Sequence edits in a minibinder directed at a DUF4177 domain-containing protein

The binder covers the edge and one face of a β-sheet in the target, a DUF4177 domain-containing protein from Bacillota. The edge offers backbone groups for strand pairing, while the face carries several valines alongside a tyrosine and small polar residues. All structures and binding outcomes described here are computational estimates, and none has been measured.

Target sequence: MEIWEYKTIKFGTDGYLGGVVNTQKYEAQLNSLGADGWELVSVVSSNQHHGASREIVSVLKRTKLTQ

Starting binder sequence, 88 residues: SIQEVTVTAESEEGRIRGAVTIILALIEMGEGFSDETKKTQILGALKAFFPKVSEKNKEKVAEIVVRKGKSIKKSELLKRLEEIVARQ

This is the structural model for those sequences.
Amino acid sequence: MEIWEYKTIKFGTDGYLGGVVNTQKYEAQLNSLGADGWELVSVVSSNQHHGASREIVSVLKRTKLTQ
Amino acid sequence: SIQEVTVTAESEEGRIRGAVTIILALIEMGEGFSDETKKTQILGALKAFFPKVSEKNKEKVAEIVVRKGKSIKKSELLKRLEEIVARQ
């Protein structure tokens, strides 16, 4: 039986790089999710208020088979 | 605040209910985003969940979600998603 899974994650700043998103940490998280079968299907980032990206919201999906 | 939501779906009905859960989470996670950014995120989620639903119908739902934000009821969102899936 094929099961679909959907995941939404919010990746925020932790004060690194003056309040901008740490892209290396974000990429590492995506690669870890990819190794676990997750496919990135939607990404938006905040670019409002003070002109800097503060958060990235990502939607991922994967399928798995149950035996 | 909400940082991560995962849903599992084994049927079309489950996918519709899962979409409601994800969209409600996106409303919470997107607090402070512009309406345009919120709409882009909702449309991306709808494309992932319902690739066969027309873009026009996805856009109608996304507009309602952005306009109502946190005041949208689960039952209203469920009904609207069921309607556009039925038309695909």

In the starting model, the binder's first strand runs antiparallel to the target's edge strand, with binder Q3, V5, V7 and A9 forming backbone hydrogen bonds to target K10, T8, Y6 and W4, respectively. Two binder helices and the loop between them lie across the sheet face. Each round is compared with the parent sequence, meaning the best design up to that point.

Round 1 introduces V5R, and computed binding goes down sharply. In the parent sequence, binder V5 pairs through its backbone with target T8, but the arginine variant cannot be placed reliably on the target. Arginine has the same backbone groups, so its long, charged side chain probably disturbs the packing that holds the strand in position.

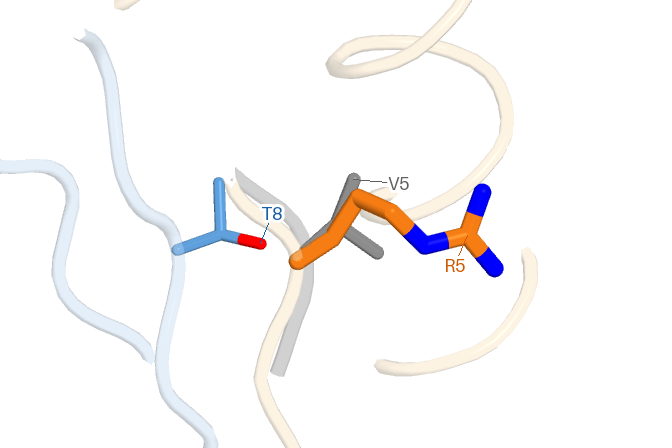
Binder edit V5R beside target T8, with the old side chain in gray, the new one in orange and the target in blue. Dashes in these pictures mark polar contacts in a single prediction; a bond that most other predictions lack is treated as absent in the text.

Round 2 combines Q3W, E4Q and F33W, and the variant is expected to be a much weaker binder. Before the edits, binder Q3 pairs with the backbone of target K10, binder E4 forms a salt bridge with target K7, and the binder's loop residue F33 rests on target V44, S46, E55 and V57. No dependable complex emerges afterward. The lost charge or either bulky tryptophan could be responsible.

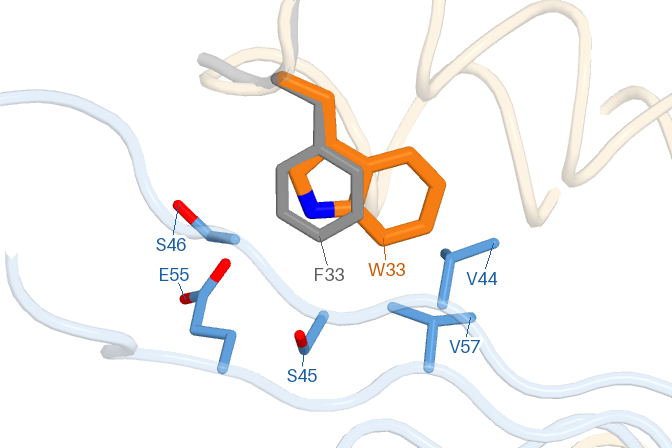
Binder edit F33W near target V44, S45, S46, E55 and V57, with the variant overlaid on the parent's pose.

With M29Y in round 3, computed binding drops steeply. Binder M29 extends from the first helix to lie against target T8, I9, K10 and V57. The tyrosine variant has no well-defined bound arrangement, which suggests that a rigid ring cannot follow the path of the flexible methionine.

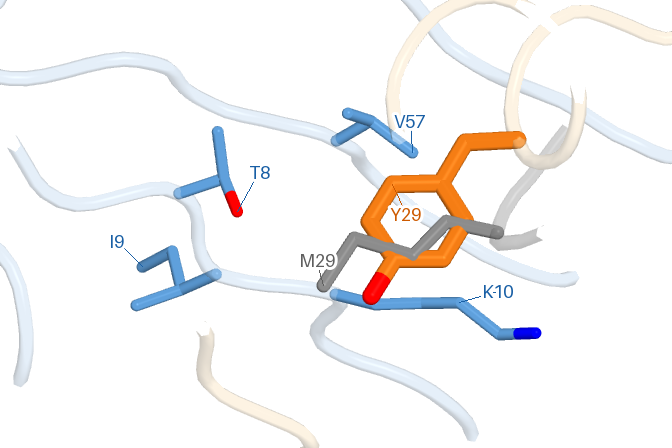
Binder edit M29Y with target T8, I9, K10 and V57.

Round 4 makes the edit I22S, giving what is expected to be a far weaker binder. Binder I22, also in the first helix, contacts target T8, and with serine the binder's placement becomes uncertain. A small polar side chain probably leaves a gap where the helix meets the sheet.

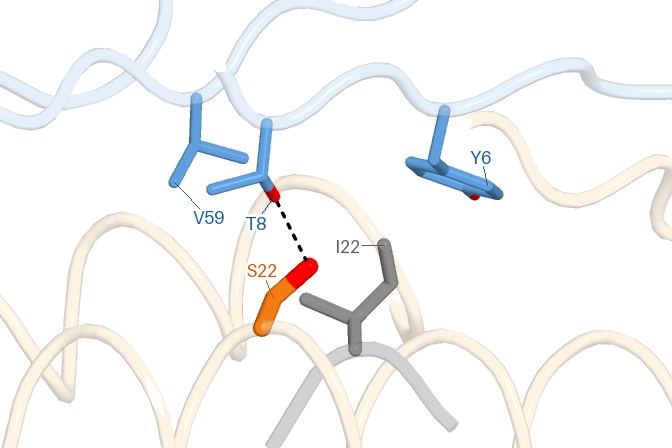
Binder edit I22S with target Y6, T8 and V59.

Round 5 introduces T37N, and computed binding goes up. Binder T37, in the second helix, lies against target V44. Asparagine keeps that contact and adds a hydrogen bond to the backbone of target S45, plausibly because its amide reaches farther than the threonine hydroxyl. Binder F33 also gains contact with target S45, while binder M29 loses contact with target I9. N37 is carried forward in the parent sequence.

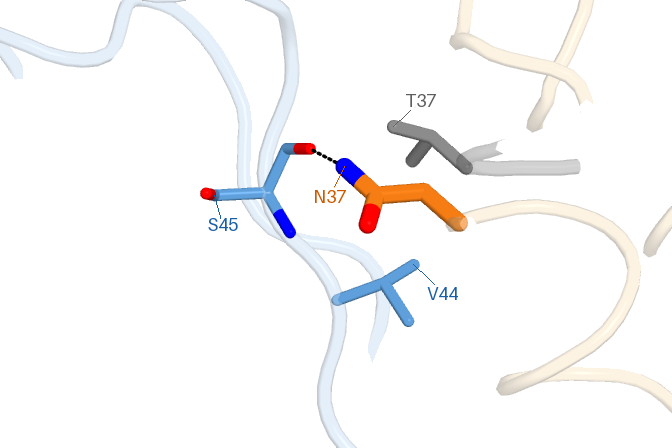
Binder edit T37N with target V44 and S45.

The F49L variant of round 6 is expected to be a weaker binder. Both side chains reach from the second helix to target Y6, but with leucine, binder V7 no longer packs against that tyrosine and binder I22 loses contact with target T8. The phenylalanine ring may therefore help to organize the surrounding nonpolar cluster.

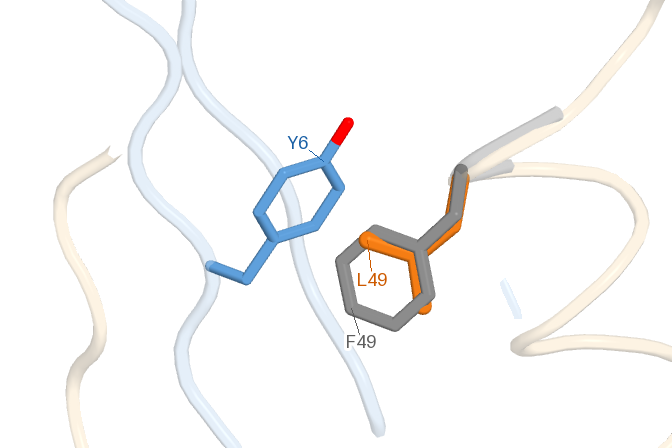
Binder edit F49L with target Y6.

Round 7 brings together A9V, I22V and F49I, and computed binding goes down. Binder V9 keeps the backbone pairing with target W4 and adds contact with target Y6, which binder I49 also still touches. The shorter V22, however, only grazes target Y6 and T8, where isoleucine sits snugly. Elsewhere, binder E4 and M29 gain packing against target K7 and I9, respectively, and binder R15 loses contact with target W4. Looser packing at binder position 22 is a plausible cause, although no edit is isolated.

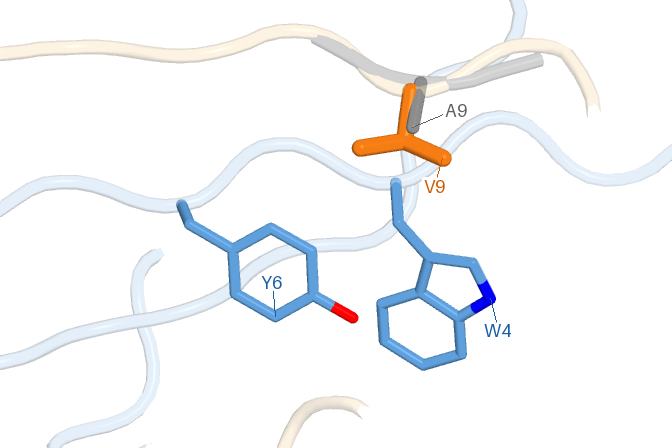
Binder edit A9V with target W4 and Y6.

In round 8, T8K, A9I and F49K together send computed binding far down. In the parent sequence, binder T8 hydrogen-bonds to target E5, binder A9 pairs with target W4, and binder F49 contacts target Y6. The variant yields no trustworthy bound structure. A charge in the nonpolar cluster and crowding along the strand are both possible causes, but their effects cannot be separated.

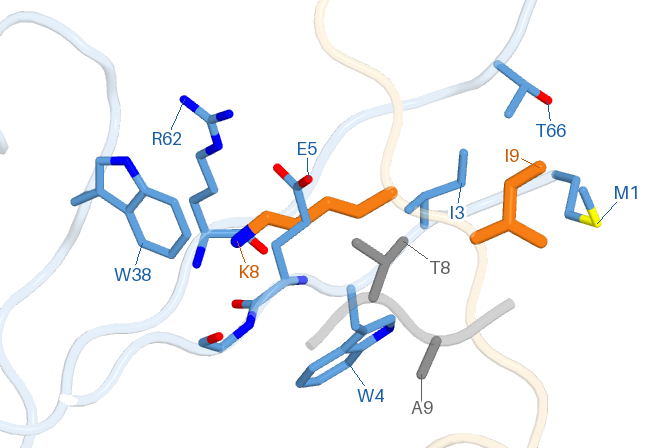
Binder edits T8K and A9I, overlaid on the parent's pose, near target residues including I3, W4, E5 and Y6.

Round 9 tests I22L, which is expected to make a weaker binder. Leucine keeps the contacts of binder I22 with target Y6 and T8 and also reaches K7, while binder M29 regains target I9. These contacts do not explain the decline, and they show that touching more of the target need not improve a design.

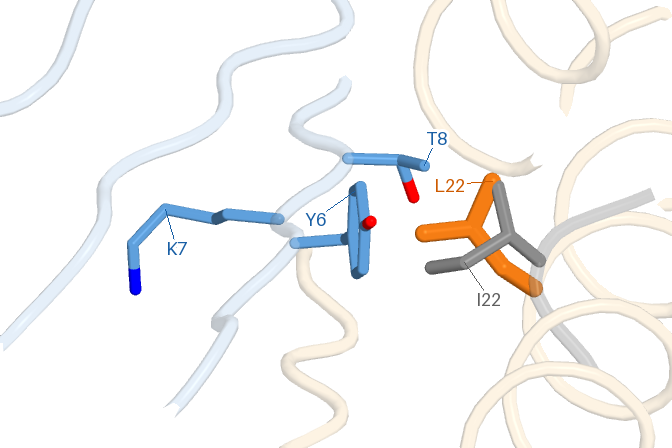
Binder edit I22L with target Y6, K7 and T8.

After A9K in round 10, computed binding goes down by a wide margin. Binder A9 pairs with target W4 at one end of the shared strands, whereas the lysine variant finds no convincing position on the target. There may be too little room beside target Y6 for a long, charged side chain.

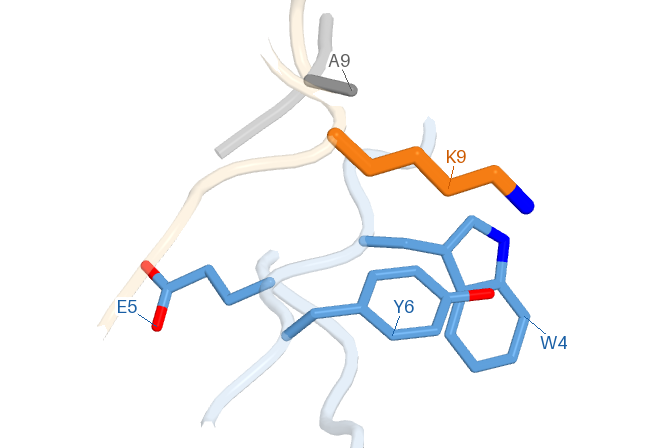
Binder edit A9K with target W4, E5 and Y6.

Round 11 combines E10D, M29R and F33Y, and the result is expected to be a much weaker binder. In the parent sequence, binder E10 contacts target M1 and I3, and binder M29 and F33 both lean on target V57. The edited complex is too uncertain to interpret. Arginine would bring positive charge near target K10, but the shorter acid or the added hydroxyl could also contribute.

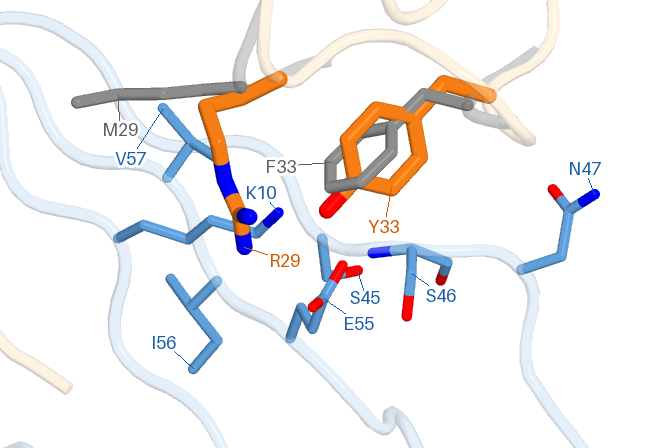
Binder edits F33Y and M29R, overlaid on the parent's pose, near target residues including K10, S46, E55 and V57.

Round 12 introduces S11G, and the variant is expected to be a stronger binder. Binder S11, in the loop after the first strand, has no persistent target contact, and glycine only brushes target E2. The main changes lie elsewhere: binder E4, A9 and M29 gain packing against target K7, Y6 and I9, respectively, while binder T8 loses its hydrogen bond to target E5 and binder R15 loses contact with target W4. Glycine's backbone freedom may let the neighboring strand settle differently. G11 joins N37 in the parent sequence.

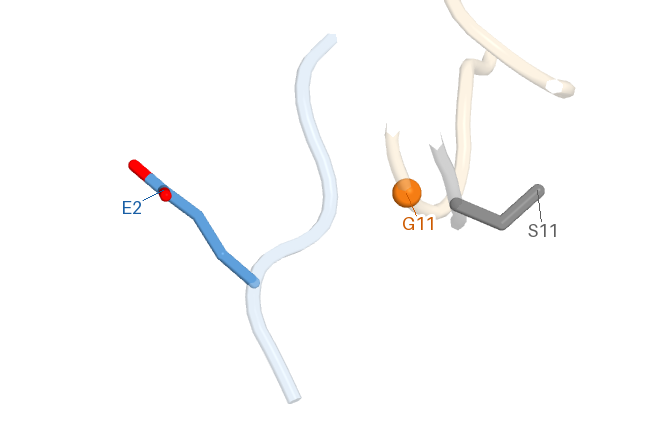
Binder edit S11G with target E2.

With F49Y in round 13, computed binding goes down sharply. The new ring still contacts target Y6, but binder V7 loses its packing there, as it does with F49L. That change alone does not account for so large a drop. One possibility is that the added hydroxyl is poorly accommodated in nonpolar surroundings.

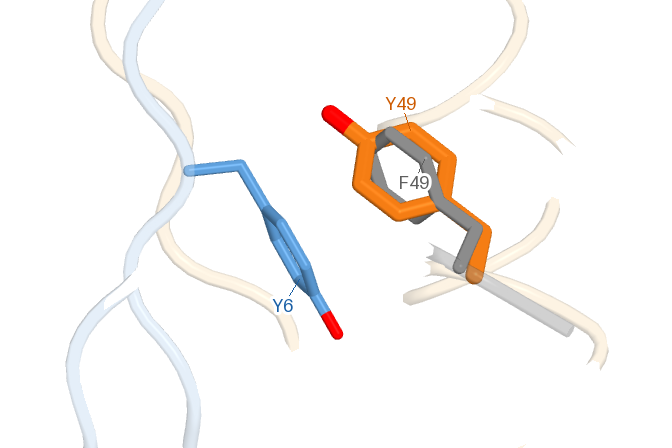
Binder edit F49Y with target Y6.

The M29H variant of round 14 is expected to be a far weaker binder. Binder M29 now contacts target T8, I9, K10 and V57, and its backbone hydrogen-bonds to K10. Histidine leaves the binding mode unresolved, suggesting that even a small ring suits this site poorly.

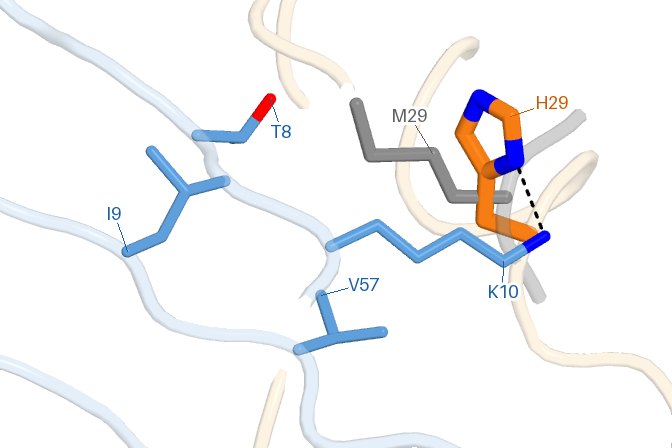
Binder edit M29H with target T8, I9, K10 and V57.

Round 15 tests M29I, and computed binding falls heavily. The methionine contacts between target T8, K10 and V57 give way to a model with no reliable placement. Isoleucine is also nonpolar, so hydrophobicity alone appears insufficient, and its shorter, β-branched shape is the likelier problem.

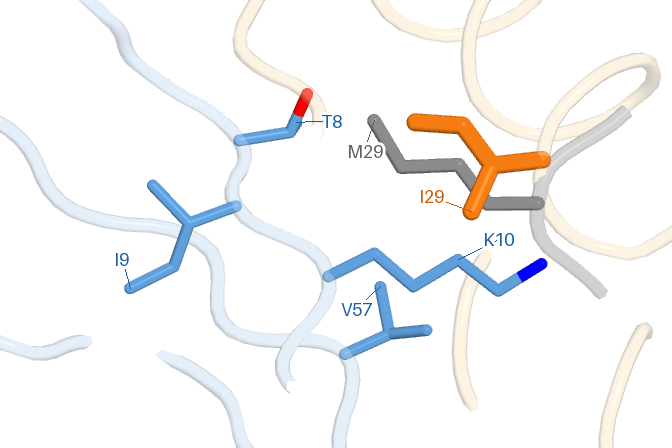
Binder edit M29I with target T8, I9, K10 and V57.

Round 16 combines G30L, T40K and Q41L, and computed binding goes up. In the binder's first helix, L30 reaches target V57, where glycine makes no lasting contact. In the second helix, K40 lies against target V44, as threonine does. Binder L41 gives up glutamine's hydrogen bonds to target S42 and the V44 backbone, but spreads across S42, V43, V44, V57 and V59.

Binder A45 also gains contact with target V59 and binder T8 recovers its hydrogen bond to target E5, while binder E4 loses packing against target K7. Covering the valine-rich face with nonpolar side chains plausibly outweighs the lost hydrogen bonds, although no single edit can be credited. All three enter the parent sequence.

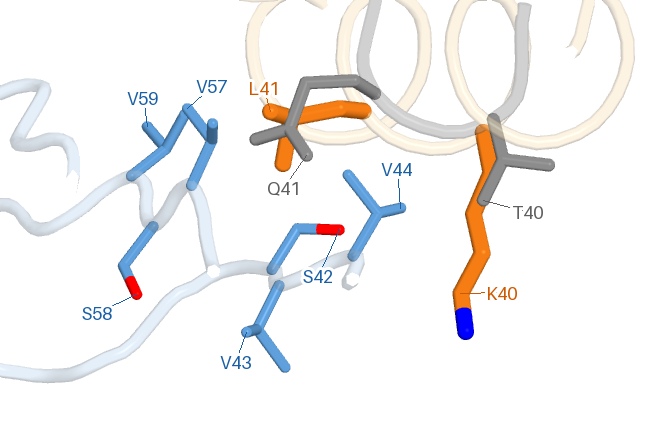
Binder edits Q41L and T40K with target S42, V43, V44, V57, S58 and V59.

Round 17 applies E4D, T8R and N37T, producing what is expected to be a weaker binder. Binder D4 still touches target I9 but lacks the salt bridge to K7. Binder R8 lies against target I3 and E5, loses the hydrogen bond to E5 and brings its positive charge near target K64. Binder T37 keeps contact with target V44 but loses the bond to the S45 backbone. Round 5 suggests that this reversal contributes, while the cost of the other edits remains unknown.

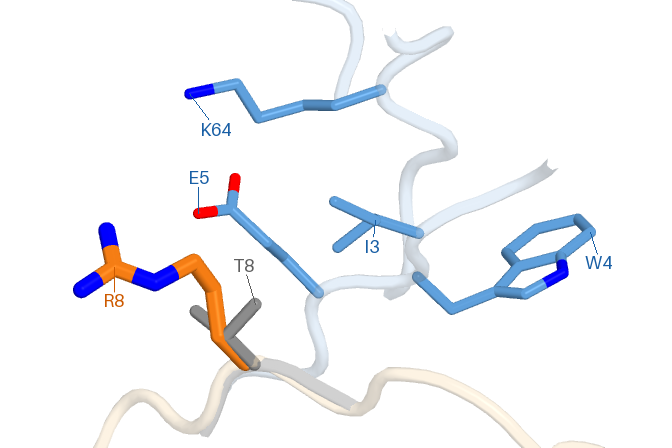
Binder edit T8R with target I3, W4, E5 and K64.

With M29Q in round 18, computed binding is essentially unchanged. Glutamine preserves the packing against target K10 and V57 and the backbone hydrogen bond to K10, and it replaces packing against target T8 with a hydrogen bond. Binder I22 also gains contact with target K7. Like methionine, glutamine is flexible, uncharged and unbranched near the backbone, which may explain why it is tolerated. The parent sequence retains M29.

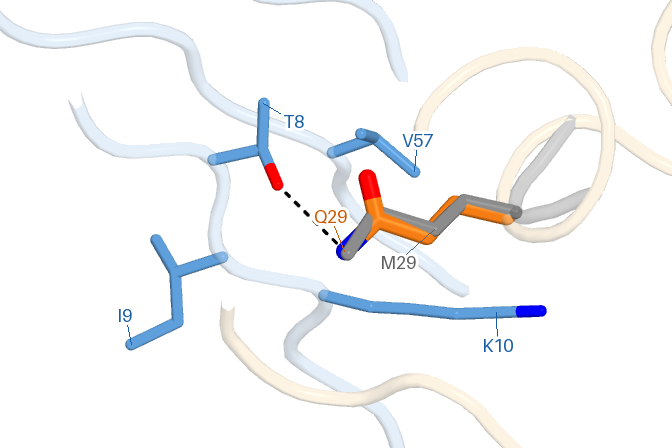
Binder edit M29Q with target T8, I9, K10 and V57.

The best design overall is the round 16 variant, which carries S11G, G30L, T37N, T40K and Q41L. It is expected to be a much stronger binder than the starting sequence, and its interface is predicted with confidence.

Final binder sequence: SIQEVTVTAEGEEGRIRGAVTIILALIEMLEGFSDENKKKLILGALKAFFPKVSEKNKEKVAEIVVRKGKSIKKSELLKRLEEIVARQ

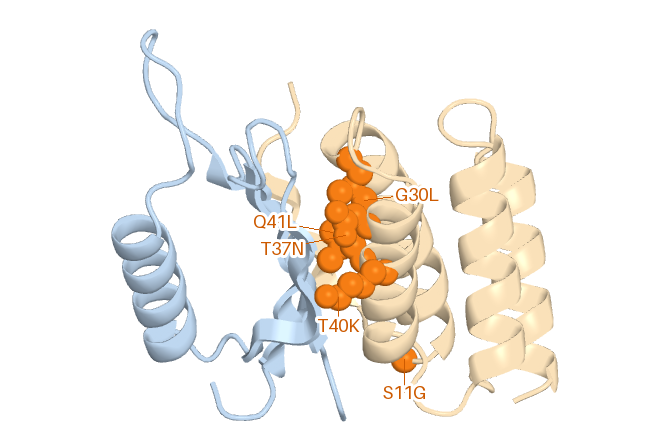
The final complex, with the target in pale blue, the binder in pale orange and side chains that differ from the start as orange spheres.

The predictions favor a binder that pairs with the target's edge strand through binder positions 3, 5, 7 and 9. Valine suits position 5 and alanine position 9, where long, positive side chains are strongly disfavored. Between the paired positions, binder E4 and T6 make polar contacts with target K7, and binder T8 with target E5, although none is tested alone. Glycine is preferred to serine at position 11 in the following loop.

Around target Y6 and T8, the predictions favor closely matched shapes: isoleucine at binder position 22, phenylalanine at 49, and methionine or glutamine at 29. Changes to avoid include serine or even leucine at 22, leucine or tyrosine at 49, and rings or β-branching at 29. Over target V44, V57 and V59, the favored design presents a nonpolar surface made of binder L26, L30, F33, L41 and A45, bordered by K40 and by an asparagine at position 37 that hydrogen-bonds to the backbone of target S45.